Interviewer: What surface of the target does this binder cover?

Designer: A mostly stranded patch with several arginines, one exposed glutamate, and small or greasy residues between them. A helix and some loops line its edges. Positive charge dominates, so acids and aromatics on the binder have obvious partners. The target is a DUF6093 family protein from Streptomyces, and the binder is an antibody Fv.

Interviewer: Here are the sequences, numbered straight along each chain rather than by an antibody scheme.
Target: MTSALDRLLAQGQMAARQLMTDRCRIEHSAGTDTTDDGQDIEQITTMYEGRCRVRPAAQAATTDRSGTVIVETWSYTVSVPLSVAGVRTGDAVQILASDDPALVGRRLRVKSIDRGTQITARRLACEEVAR
Starting binder: VH: EVQLQQSGPDLVKPGASVKISCKTSGYTSTNSWMHWVKQSHGKSLEWIGGIKINSGKTSYNQKFKDKATMTVDKSSSTGYMELRSLTSEDSAVYYCTRGIVGDPYDVKLPYWGQGTLVTVSS VL: DIQMTQTTSSLSASLGDRVTITCSASQGVGFDVNWYQQKPDGTVKLLIYYAKNLKSGVPSRFSGSGSGTDYSLTISNLEPEDIATYYCQQDDDYPATFGGGTKLEIK

Folding the sequences together gives this model.
């Protein structure tokens, strides 16, 4: 990787961070412990809290081969800084602040995670879960 | 419960150095930052910098880059801040804090130590 | 550096009052405003993060508001334990900076 390419990627990563106007917390459940009295306690670890960009996934009504209209299911792409590591499929995402008040308090679940070289942000494909 | 215990107060001479310790107990995330904050007499709080406990990675406020050195002993969950070439301007209470798991520039400080008074006598 | 200004350095109020403490940023800081309480003994607690979010365990009489450059902390029913100095702080842009503080006293 050349130094010119490294500088371009760093500029793109900074610009992507500037566009992250939302705030989130991402939590991992490490499983459930049982107390001495038989109560279950979920072990939650915060994997990230900070800037993010929440976008609805590109969606369109489509027609399958039988002519049936496929109803859109709402989903989100959540972008976080590239430096964020350790986020896994199944992790919970809570939206803590947004210019769109309808997003605040929404709880999402990570379904897949972008990986690769020459990217400017970590993109998380998420689905909404019950509030 | 998260607790941060700082070393006791120091009275030091100009030109000397001081090293303040901060031991964390009860913290569940190893990825979070430990931050240091200065409070001079009659002045506001100033962010000095942060150090990531599990890696020793640092981020300094430019104002303090030549004054402060942060280190960590991750086996004991103890952070340190050394202040060098002390002057009367360095007399202050210094707080350690534990921040969130995030960017080094996201400085939200949910947990604070009791503070360490450093007095530089002329 | 973004300057955070609390123009009122000292404020007196009666028990039970509604008290509002203001903070102005030298440029827009979005949601990245946090509020801290420092008791007379030096103990510091985070009250509000992301401008409006109440930290767990903080009494509901505390609330945060504001956007852009103008932010405030409100105490809706002043109690004796609220005697403290209150600081706003931004972490929108490096380096994080604090306001000068507002000392709250009971009449």
């Amino acid at each position: 990787m050349t130094s010119a390419l490294d500088r371009l990627l760093a500029q793109g990563q900074m610009a992507a961070r500037q566009l992250m106007t939302d705030r989130c917390r991402i939590e991992h459940s490490a499983g459930t412990d049982t107390t001495d009295d038989g109560q279950d306690i979920e072990q939650i670890t915060t994997m990230y809290e900070g800037r993010c960009r929440v976008r609805p996934a590109a969606q369109a009504a489509t027609t399958d081969r039988s002519g049936t209209v496929i109803v859109e299911t709402w989903s989100y792409t959540v972008s976080v800084p590239l430096s964020v590591a350790g986020v896994r499929t199944g992790d919970a995402v809570q939206i803590l602040a947004s210019d769109d008040p309808a997003l605040v308090g929404r709880r999402l679940r990570v379904k897949s995670i972008d990986r690769g070289t020459q990217i400017t942000a970590r993109r998380l494909a998420c689905e909404e879960v019950a509030r | 419960e998260v607790q941060l215990q700082q070393s006791g107060p120091d009275l030091v001479k100009p030109g000397a150095s001081v090293k303040i310790s901060c031991k964390t107990s009860g913290y569940t995330s190893t990825n979070s930052w430990m931050h240091w904050v200065k409070q001079s007499h009659g002045k506001s709080l100033e962010w000095i910098g942060g150090i990531k406990i599990n890696s020793g990675k640092t981020s300094y406020n430019q104002k303090f880059k030549d004054k402060a050195t942060m280190t960590v002993d991750k086996s004991s969950s103890t952070g340190y801040m050394e202040l060098r070439s002390l002057t009367s301007e360095d007399s202050a209470v210094y707080y350690c804090t534990r921040g969130i798991v995030g960017d080094p520039y996201d400085v939200k400080l949910p947990y604070w130590g009791q503070g360490t008074l450093v007095t530089v006598s002329s | 550096d973004i300057q955070m200004t609390q123009t009122t350095s000292s404020l007196s109020a009666s028990l039970g009052d509604r008290v509002t403490i203001t903070c102005s940023a030298s440029q827009g800081v979005g949601f990245d405003v946090n509020w801290y309480q420092q008791k007379p003994d030096g103990t510091v607690k985070l009250l509000i993060y992301y401008a409006k979010n109440l930290k767990s365990g903080v009494p509901s009489r505390f609330s945060g508001s504001g956007s852009g450059t103008d932010y405030s902390l409100t105490i809706s029913n002043l109690e004796p334990e609220d005697i403290a100095t209150y600081y706003c702080q931004q972490d929108d842009d490096y380096p994080a900076t604090f306001g000068g503080g507002t000392k709250l006293e009971i009449k």

Designer: Structures and verdicts alike are computed: a model's judgement of the interface, not a laboratory assay, says whether each mutant gains or loses. The starting design is the first incumbent. In its heavy-chain CDR-H3, I100 packs on target E49, V101 packs on T46, M47 and Y48 and pairs backbone to backbone with E49, and D103 and D106 form salt bridges with R17. In the light-chain, F31 packs on A97, S98 and D99, D32 bridges R23 and R51, and D92 bridges R51. Y50 packs on R23, E49 and L96, and the N53 side chain H-bonds to the backbone of L96.

Interviewer: Take heavy-chain S32Y, in CDR-H1. How do you rate it for affinity?

Designer: Positive, most likely, and it becomes the incumbent. S32 has no steady target contact, while Y32 lightly touches T46. Its neighbour N31 also gains a side-chain H-bond to the backbone of T46. The larger aromatic ring probably gives this edge of the interface more surface to use.

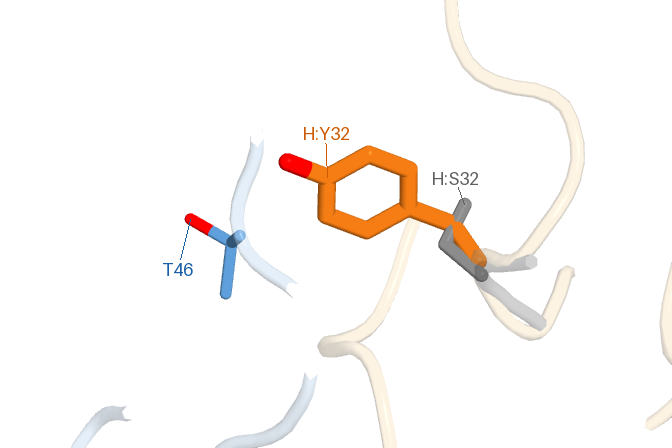
Heavy-chain S32Y beside target T46, with the old side chain in gray, the new one in orange and the target's residues in blue. These views use one predicted model apiece and draw its polar contacts as dashes; only those that persist from model to model count as bonds in the text.

Interviewer: Next is light-chain N53Y, in CDR-L2. Would it hurt how the binder sticks to the target?

Designer: Yes, it's predicted to hurt badly, so the incumbent stays. Y53 keeps the side-chain H-bond to the backbone of L96 and adds packing on A97, but nearby Y50 loses its packing on L96. The likely problem is bulk: a large ring where a small polar side chain fits.

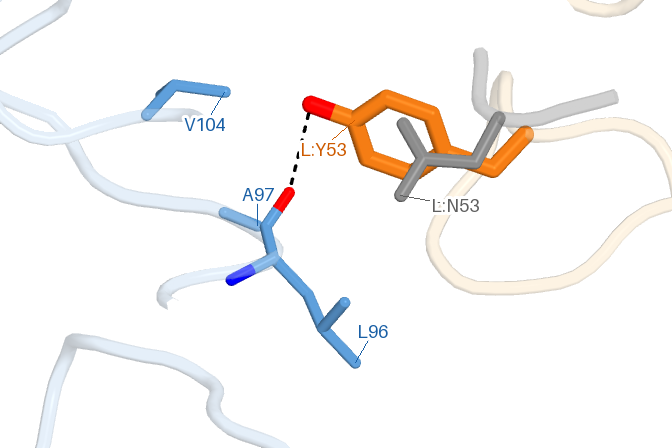
Light-chain N53Y, with target residues L96, A97 and V104.

Interviewer: Consider heavy-chain V101P, in CDR-H3. Does it raise, lower or preserve binding?

Designer: It raises it, by prediction, and the mutant is the new incumbent. The contacts don't show why: P101 packs on T46, M47 and Y48 and keeps the backbone pairing with E49, just as V101 does. Proline is a stiffer residue, so it may help hold the loop in its binding shape.

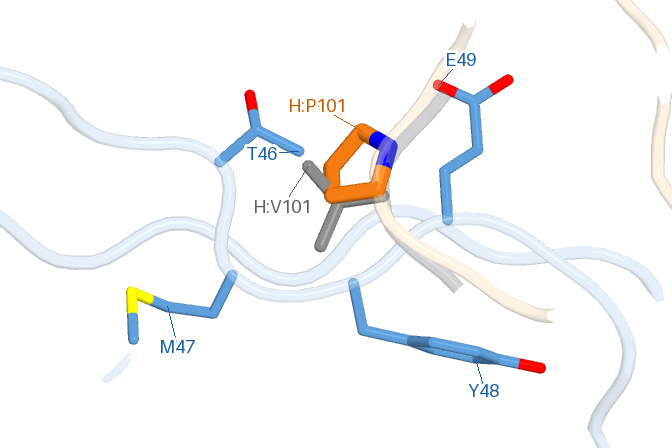
Heavy-chain V101P, with target residues T46, M47, Y48 and E49.

Interviewer: Now three mutations together: heavy-chain I100V with light-chain F31L and D92Y. What do they do to binding?

Designer: Together they are expected to impair it, and the incumbent holds. V100 still packs on E49, and L31 keeps A97 and S98 but loses D99. Y92 swaps a salt bridge with R51 for a backbone H-bond to it, and Y50 loses both its packing on E49 and an H-bond there. Losing an acid opposite an arginine is a plausible cost, though the blame can't be divided.

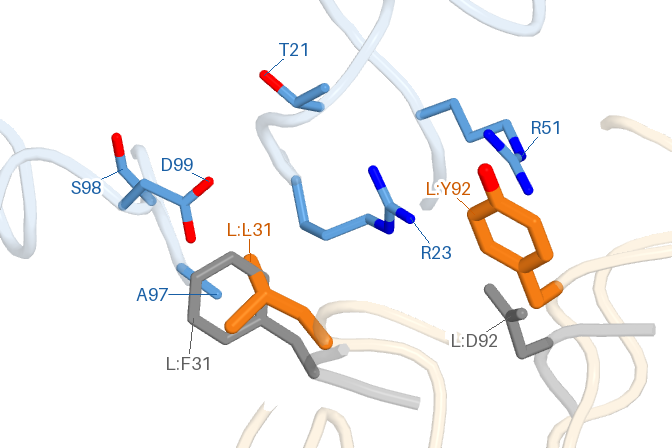
Light-chain F31L and D92Y, with target residues T21, R23, R51, A97, S98 and D99.

Interviewer: Light-chain F31N, by itself, in CDR-L1. Keep that mutant or drop it?

Designer: Drop it; predicted binding suffers heavily. F31 lies against A97, S98 and D99, whereas the model can't place N31 with any confidence. Asparagine is smaller and polar, so it probably can't replace the greasy surface of the ring. The incumbent is unchanged.

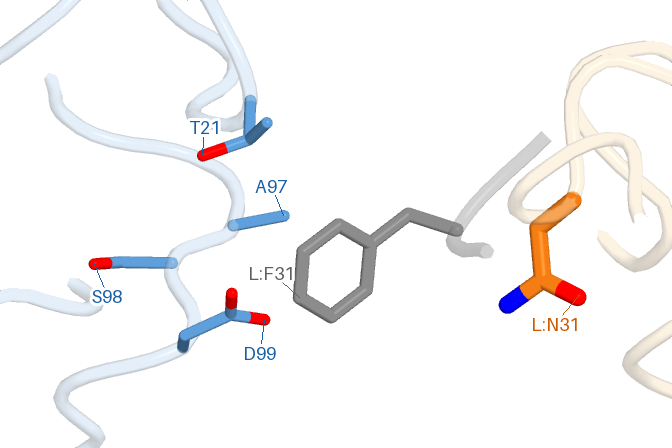
Light-chain F31N, with target residues T21, A97, S98 and D99.

Interviewer: Heavy-chain P104I+K108L+P110D, all in CDR-H3. Your rating for affinity?

Designer: Positive, most likely, and this mutant takes over as the incumbent. The new residues do little directly: I104 and D110 have no steady target contact, and L108 grazes E49 much as K108 does. Around them, Y105 gains packing on R17, while P101 gives up M47 and Y48 but keeps T46 and its backbone bond to E49. The contacts don't settle which mutation helps.

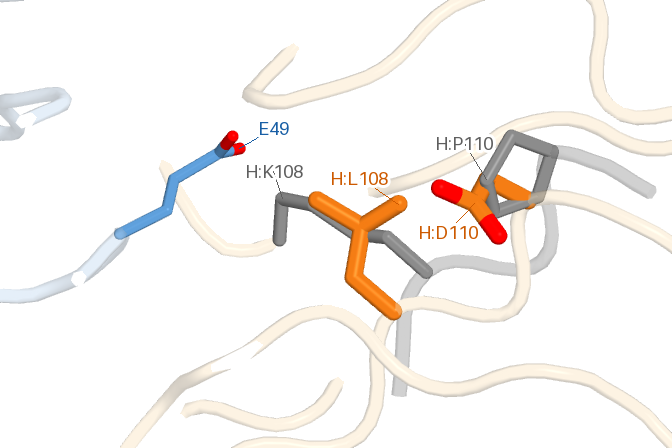
Heavy-chain K108L and P110D, with target residue E49.

Interviewer: Light-chain F31L now stands alone. Would it hurt binding?

Designer: No, likely no real effect, so the incumbent stays. L31 keeps A97 but loses S98 and D99, while Y50 picks up packing on A97. Leucine is still greasy, which probably covers most of what the ring does here.

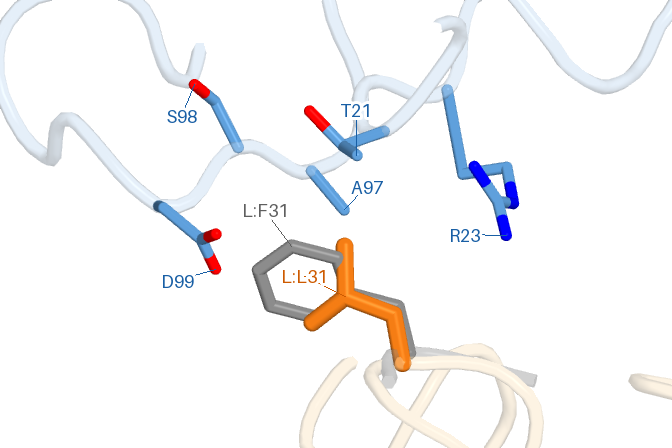
Light-chain F31L, with target residues T21, R23, A97, S98 and D99.

Interviewer: Consider heavy-chain D103W and Y105I with light-chain D32E. Is binding raised, lowered or preserved?

Designer: Lowered, and by a lot, in the prediction; the incumbent remains. D103 bridges R17 and packs on P81, Y105 packs on M14 and R17, and D32 bridges R23 and R51. In the mutant, none of the three replacements has a trustworthy placement. D103W removes a negative charge facing an arginine, a likely cost, but the mutations aren't separated.

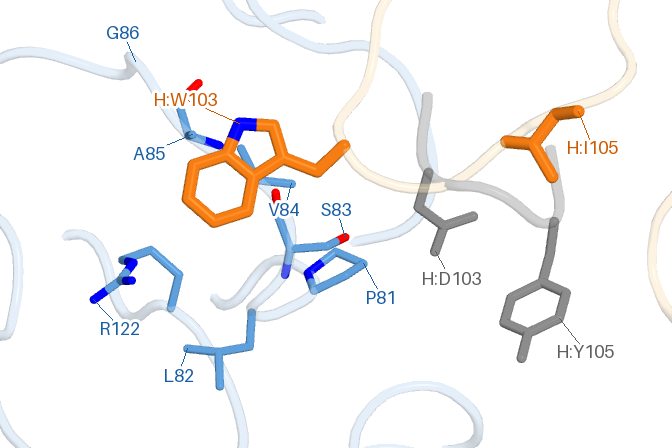
Heavy-chain D103W and Y105I, with the mutant laid onto the earlier design's pose, and target residues P81, L82, S83, V84, A85, G86 and R122.

Interviewer: Heavy-chain P101T, alone. What does it do to the binding?

Designer: It is predicted to impair it severely, and the incumbent stays. P101 packs on T46 and shares a backbone bond with E49; T101 can't be positioned reliably at all. Threonine lacks proline's stiffness, so the loop may hold its shape less well.

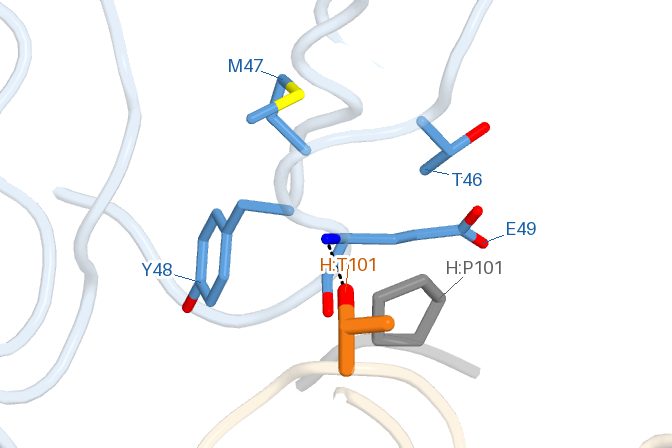
Heavy-chain P101T, with target residues T46, M47, Y48 and E49.

Interviewer: Heavy-chain K57E, in CDR-H2, joins light-chain A51V and Y94S. Keep or drop?

Designer: Keep it; binding is expected to improve, and this is the new incumbent. None of the three positions has a steady target contact before or after. Elsewhere, F31 gains packing on R23 and Y50 loses an H-bond to E49. That mixed trade doesn't explain the gain, and no single mutation can claim it.

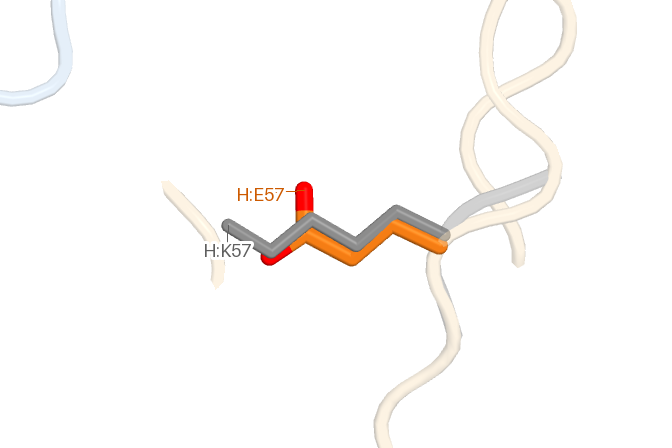
Heavy-chain K57E, with no target residue close enough to be drawn.

Interviewer: How do you rate heavy-chain I100K combined with light-chain F31S and Y49F?

Designer: Negative, most likely, and strongly so; the incumbent stands. K100 gains a salt bridge with E49 but sits near R25, a like charge. S31 H-bonds to R23 but gives up the packing on A97, S98 and D99, and F49 loses the H-bond that Y49 makes to R25. The whole binder shifts: heavy-chain T30 reaches T45, D103 bridges R51 and I104 makes a backbone H-bond to S83, while Y50 leaves L96, N53 loses its bond there and D92 loses R51. Swapping a greasy ring for a small polar group probably contributes.

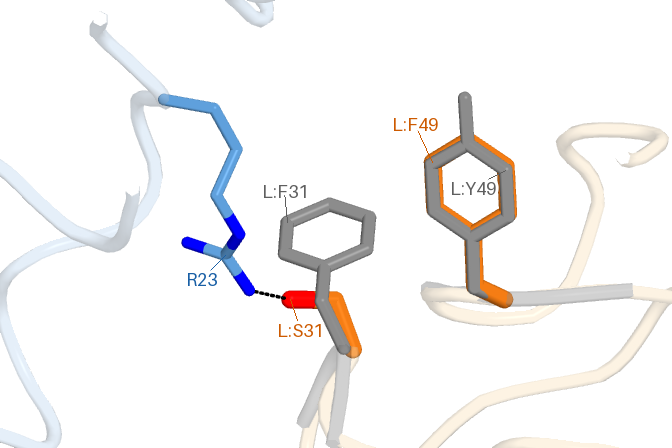
Light-chain F31S and Y49F, with the old binder laid onto the new pose, and target residue R23.

Interviewer: Heavy-chain P101V+I104P+V107I. Would that hurt how the binder holds on?

Designer: Yes, the model expects a large loss, so the incumbent stays. V101 keeps its packing on T46 and its backbone bond to E49, and positions 104 and 107 make no steady contact either way. The visible losses are N31's bond to T46, Y105's packing on M14 and F31's packing on R23. Losing proline's stiffness may matter, but the trio hides each share.

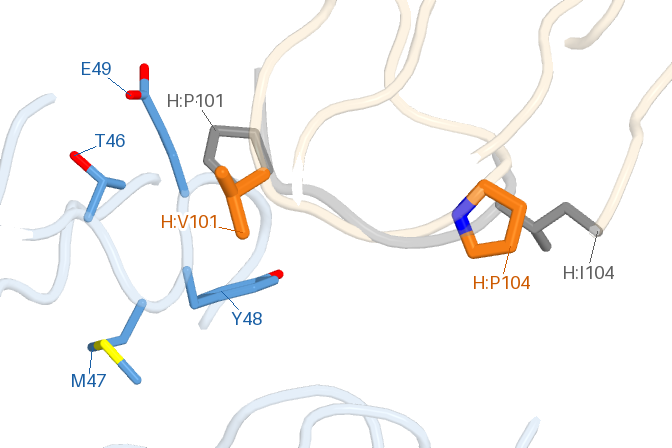
Heavy-chain P101V and I104P, with target residues T46, M47, Y48 and E49.

Interviewer: Heavy-chain K52V+P101V+L108I. Does it raise, lower or preserve binding?

Designer: It lowers it markedly, by prediction, and the incumbent is untouched. V101 even adds Y48 to its contacts with T46 and E49. K52 and V52 are both out of steady reach, and I108 loses the light touch on E49. N31, Y105 and F31 again lose their contacts with T46, M14 and R23 respectively. A more flexible residue at 101 is a possible cause, not an isolated one.

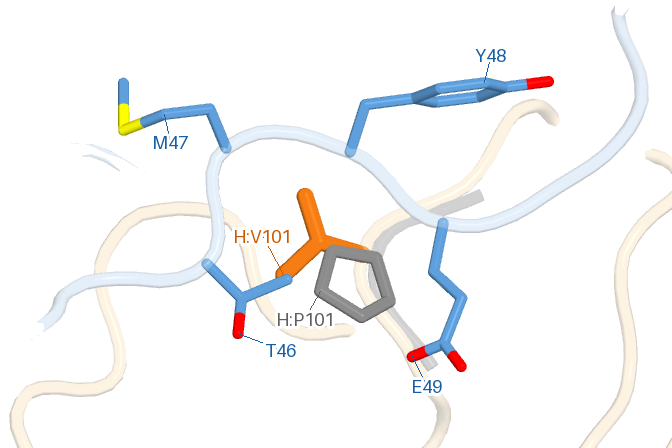
Heavy-chain P101V, with target residues T46, M47, Y48 and E49.

Interviewer: What about heavy-chain Y105D with light-chain Y49F and N53W?

Designer: Binding is predicted to be impaired, by a wide margin; the incumbent remains. D105 loses the packing on M14 and R17, F49 loses the H-bond to R25, and W53 trades N53's bond to the L96 backbone for packing on A97. D106 gains a bridge to R51, but D92 loses its own, and F31 leaves R23. Replacing polar groups that H-bond with greasy rings is a likely part of the cost.

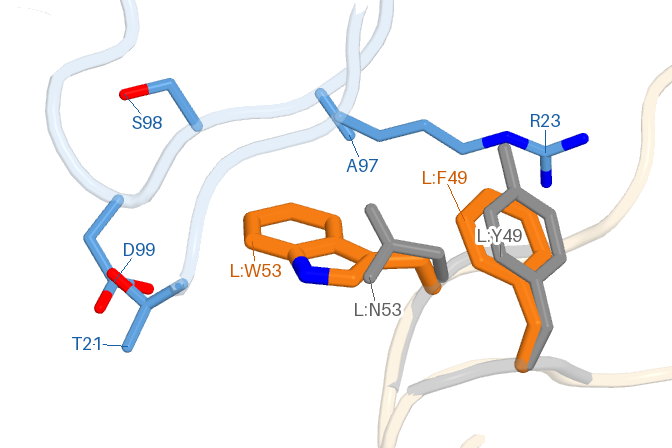
Light-chain N53W and Y49F, with the old binder laid onto the new pose, and target residues T21, R23, A97, S98 and D99.

Interviewer: Heavy-chain Y105Q with light-chain Y49E and Y50K. Keep or drop?

Designer: Drop it; predicted binding falls sharply, and the incumbent stays. Q105 keeps R17 but loses M14. Light-chain E49 bridges R23 yet sits near the target's own E49, and K50 packs on R23 while crowding its positive charge and that of R51. The pose moves: T30 meets T45, Y32 packs on T46 and P101 packs on E49, but D103 loses its packing on R17, and F31 leaves R23 and A97. Like charges facing each other probably weigh against this mutant.

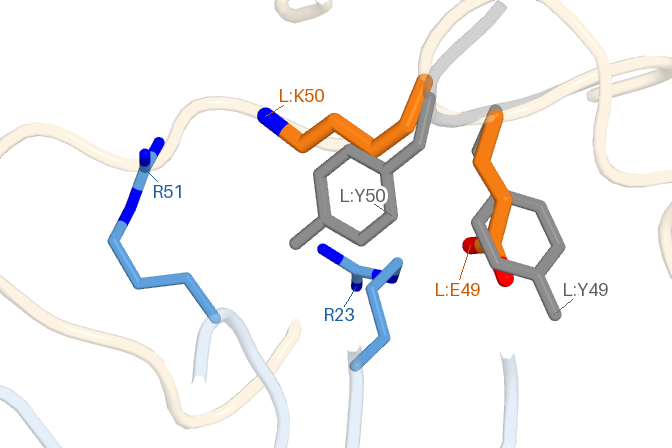
Light-chain Y50K and Y49E, with the old binder laid onto the new pose, and target residues R23 and R51.

Interviewer: And heavy-chain G102I with light-chain Y49E and Y50E. Your rating?

Designer: Negative, most likely, again by a large margin. G102 only brushes Y48 and E49, Y49 H-bonds to R25, and Y50 packs on R23, E49 and L96. No replacement is placed with confidence. An acid at light-chain 50 may be repelled by the target's E49, but the three mutations can't be told apart.

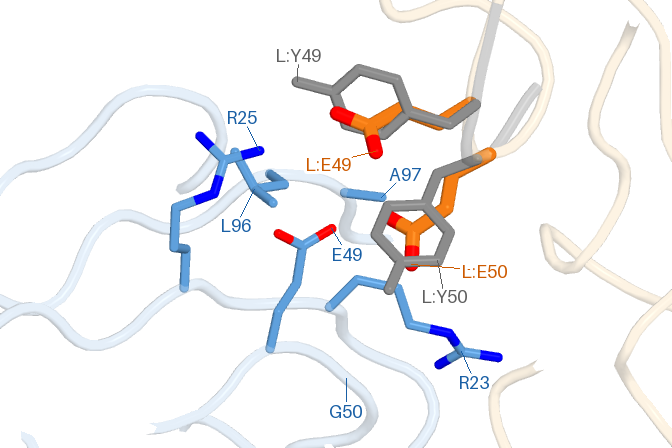
Light-chain Y50E and Y49E, with the mutant laid onto the earlier design's pose, and target residues R23, R25, E49, G50, L96 and A97.

Interviewer: Which design finishes as the best?

Designer: The incumbent carrying heavy-chain S32Y, K57E, V101P, P104I, K108L and P110D, with light-chain A51V and Y94S. It is predicted to be far better than the start, though whether it binds in reality is unknown.
Final binder: VH: EVQLQQSGPDLVKPGASVKISCKTSGYTSTNYWMHWVKQSHGKSLEWIGGIKINSGETSYNQKFKDKATMTVDKSSSTGYMELRSLTSEDSAVYYCTRGIPGDIYDVLLDYWGQGTLVTVSS VL: DIQMTQTTSSLSASLGDRVTITCSASQGVGFDVNWYQQKPDGTVKLLIYYVKNLKSGVPSRFSGSGSGTDYSLTISNLEPEDIATYYCQQDDDSPATFGGGTKLEIK

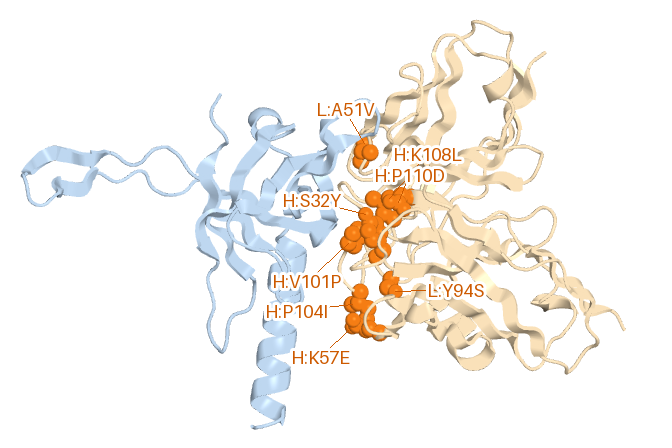
The whole final complex, with the target in pale blue, the binder in pale orange and the side chains that differ from the start as orange spheres.

Interviewer: So what does this target want from a binder?

Designer: The predictions favor acids facing its arginines: heavy-chain D103 and D106 toward R17, and light-chain D32 and D92 toward R23 and R51. Mutants that change D103, D32 or D92 all lose, but always in company, so that lesson rests partly on charge. Light-chain 31 needs a greasy side chain; phenylalanine and leucine score alike, and asparagine alone fails. Light-chain 53 favors asparagine, since tyrosine alone costs a lot. Heavy-chain 101 favors proline: it beats valine in a direct swap, and threonine alone fails. Tyrosine at heavy-chain 32 helps modestly.

Tyrosines at heavy-chain 105 and at light-chain 49 and 50 look worth keeping, though they are only ever changed in groups. What to avoid is bulk at light-chain 53, small polar residues at light-chain 31, and, more tentatively, a lysine near R23 and R51 or an acid near the target's E49. The gains from the changes at heavy-chain 57, 104, 108 and 110 and light-chain 51 and 94 come in bundles without clear contacts, so they are best treated as packages, not rules.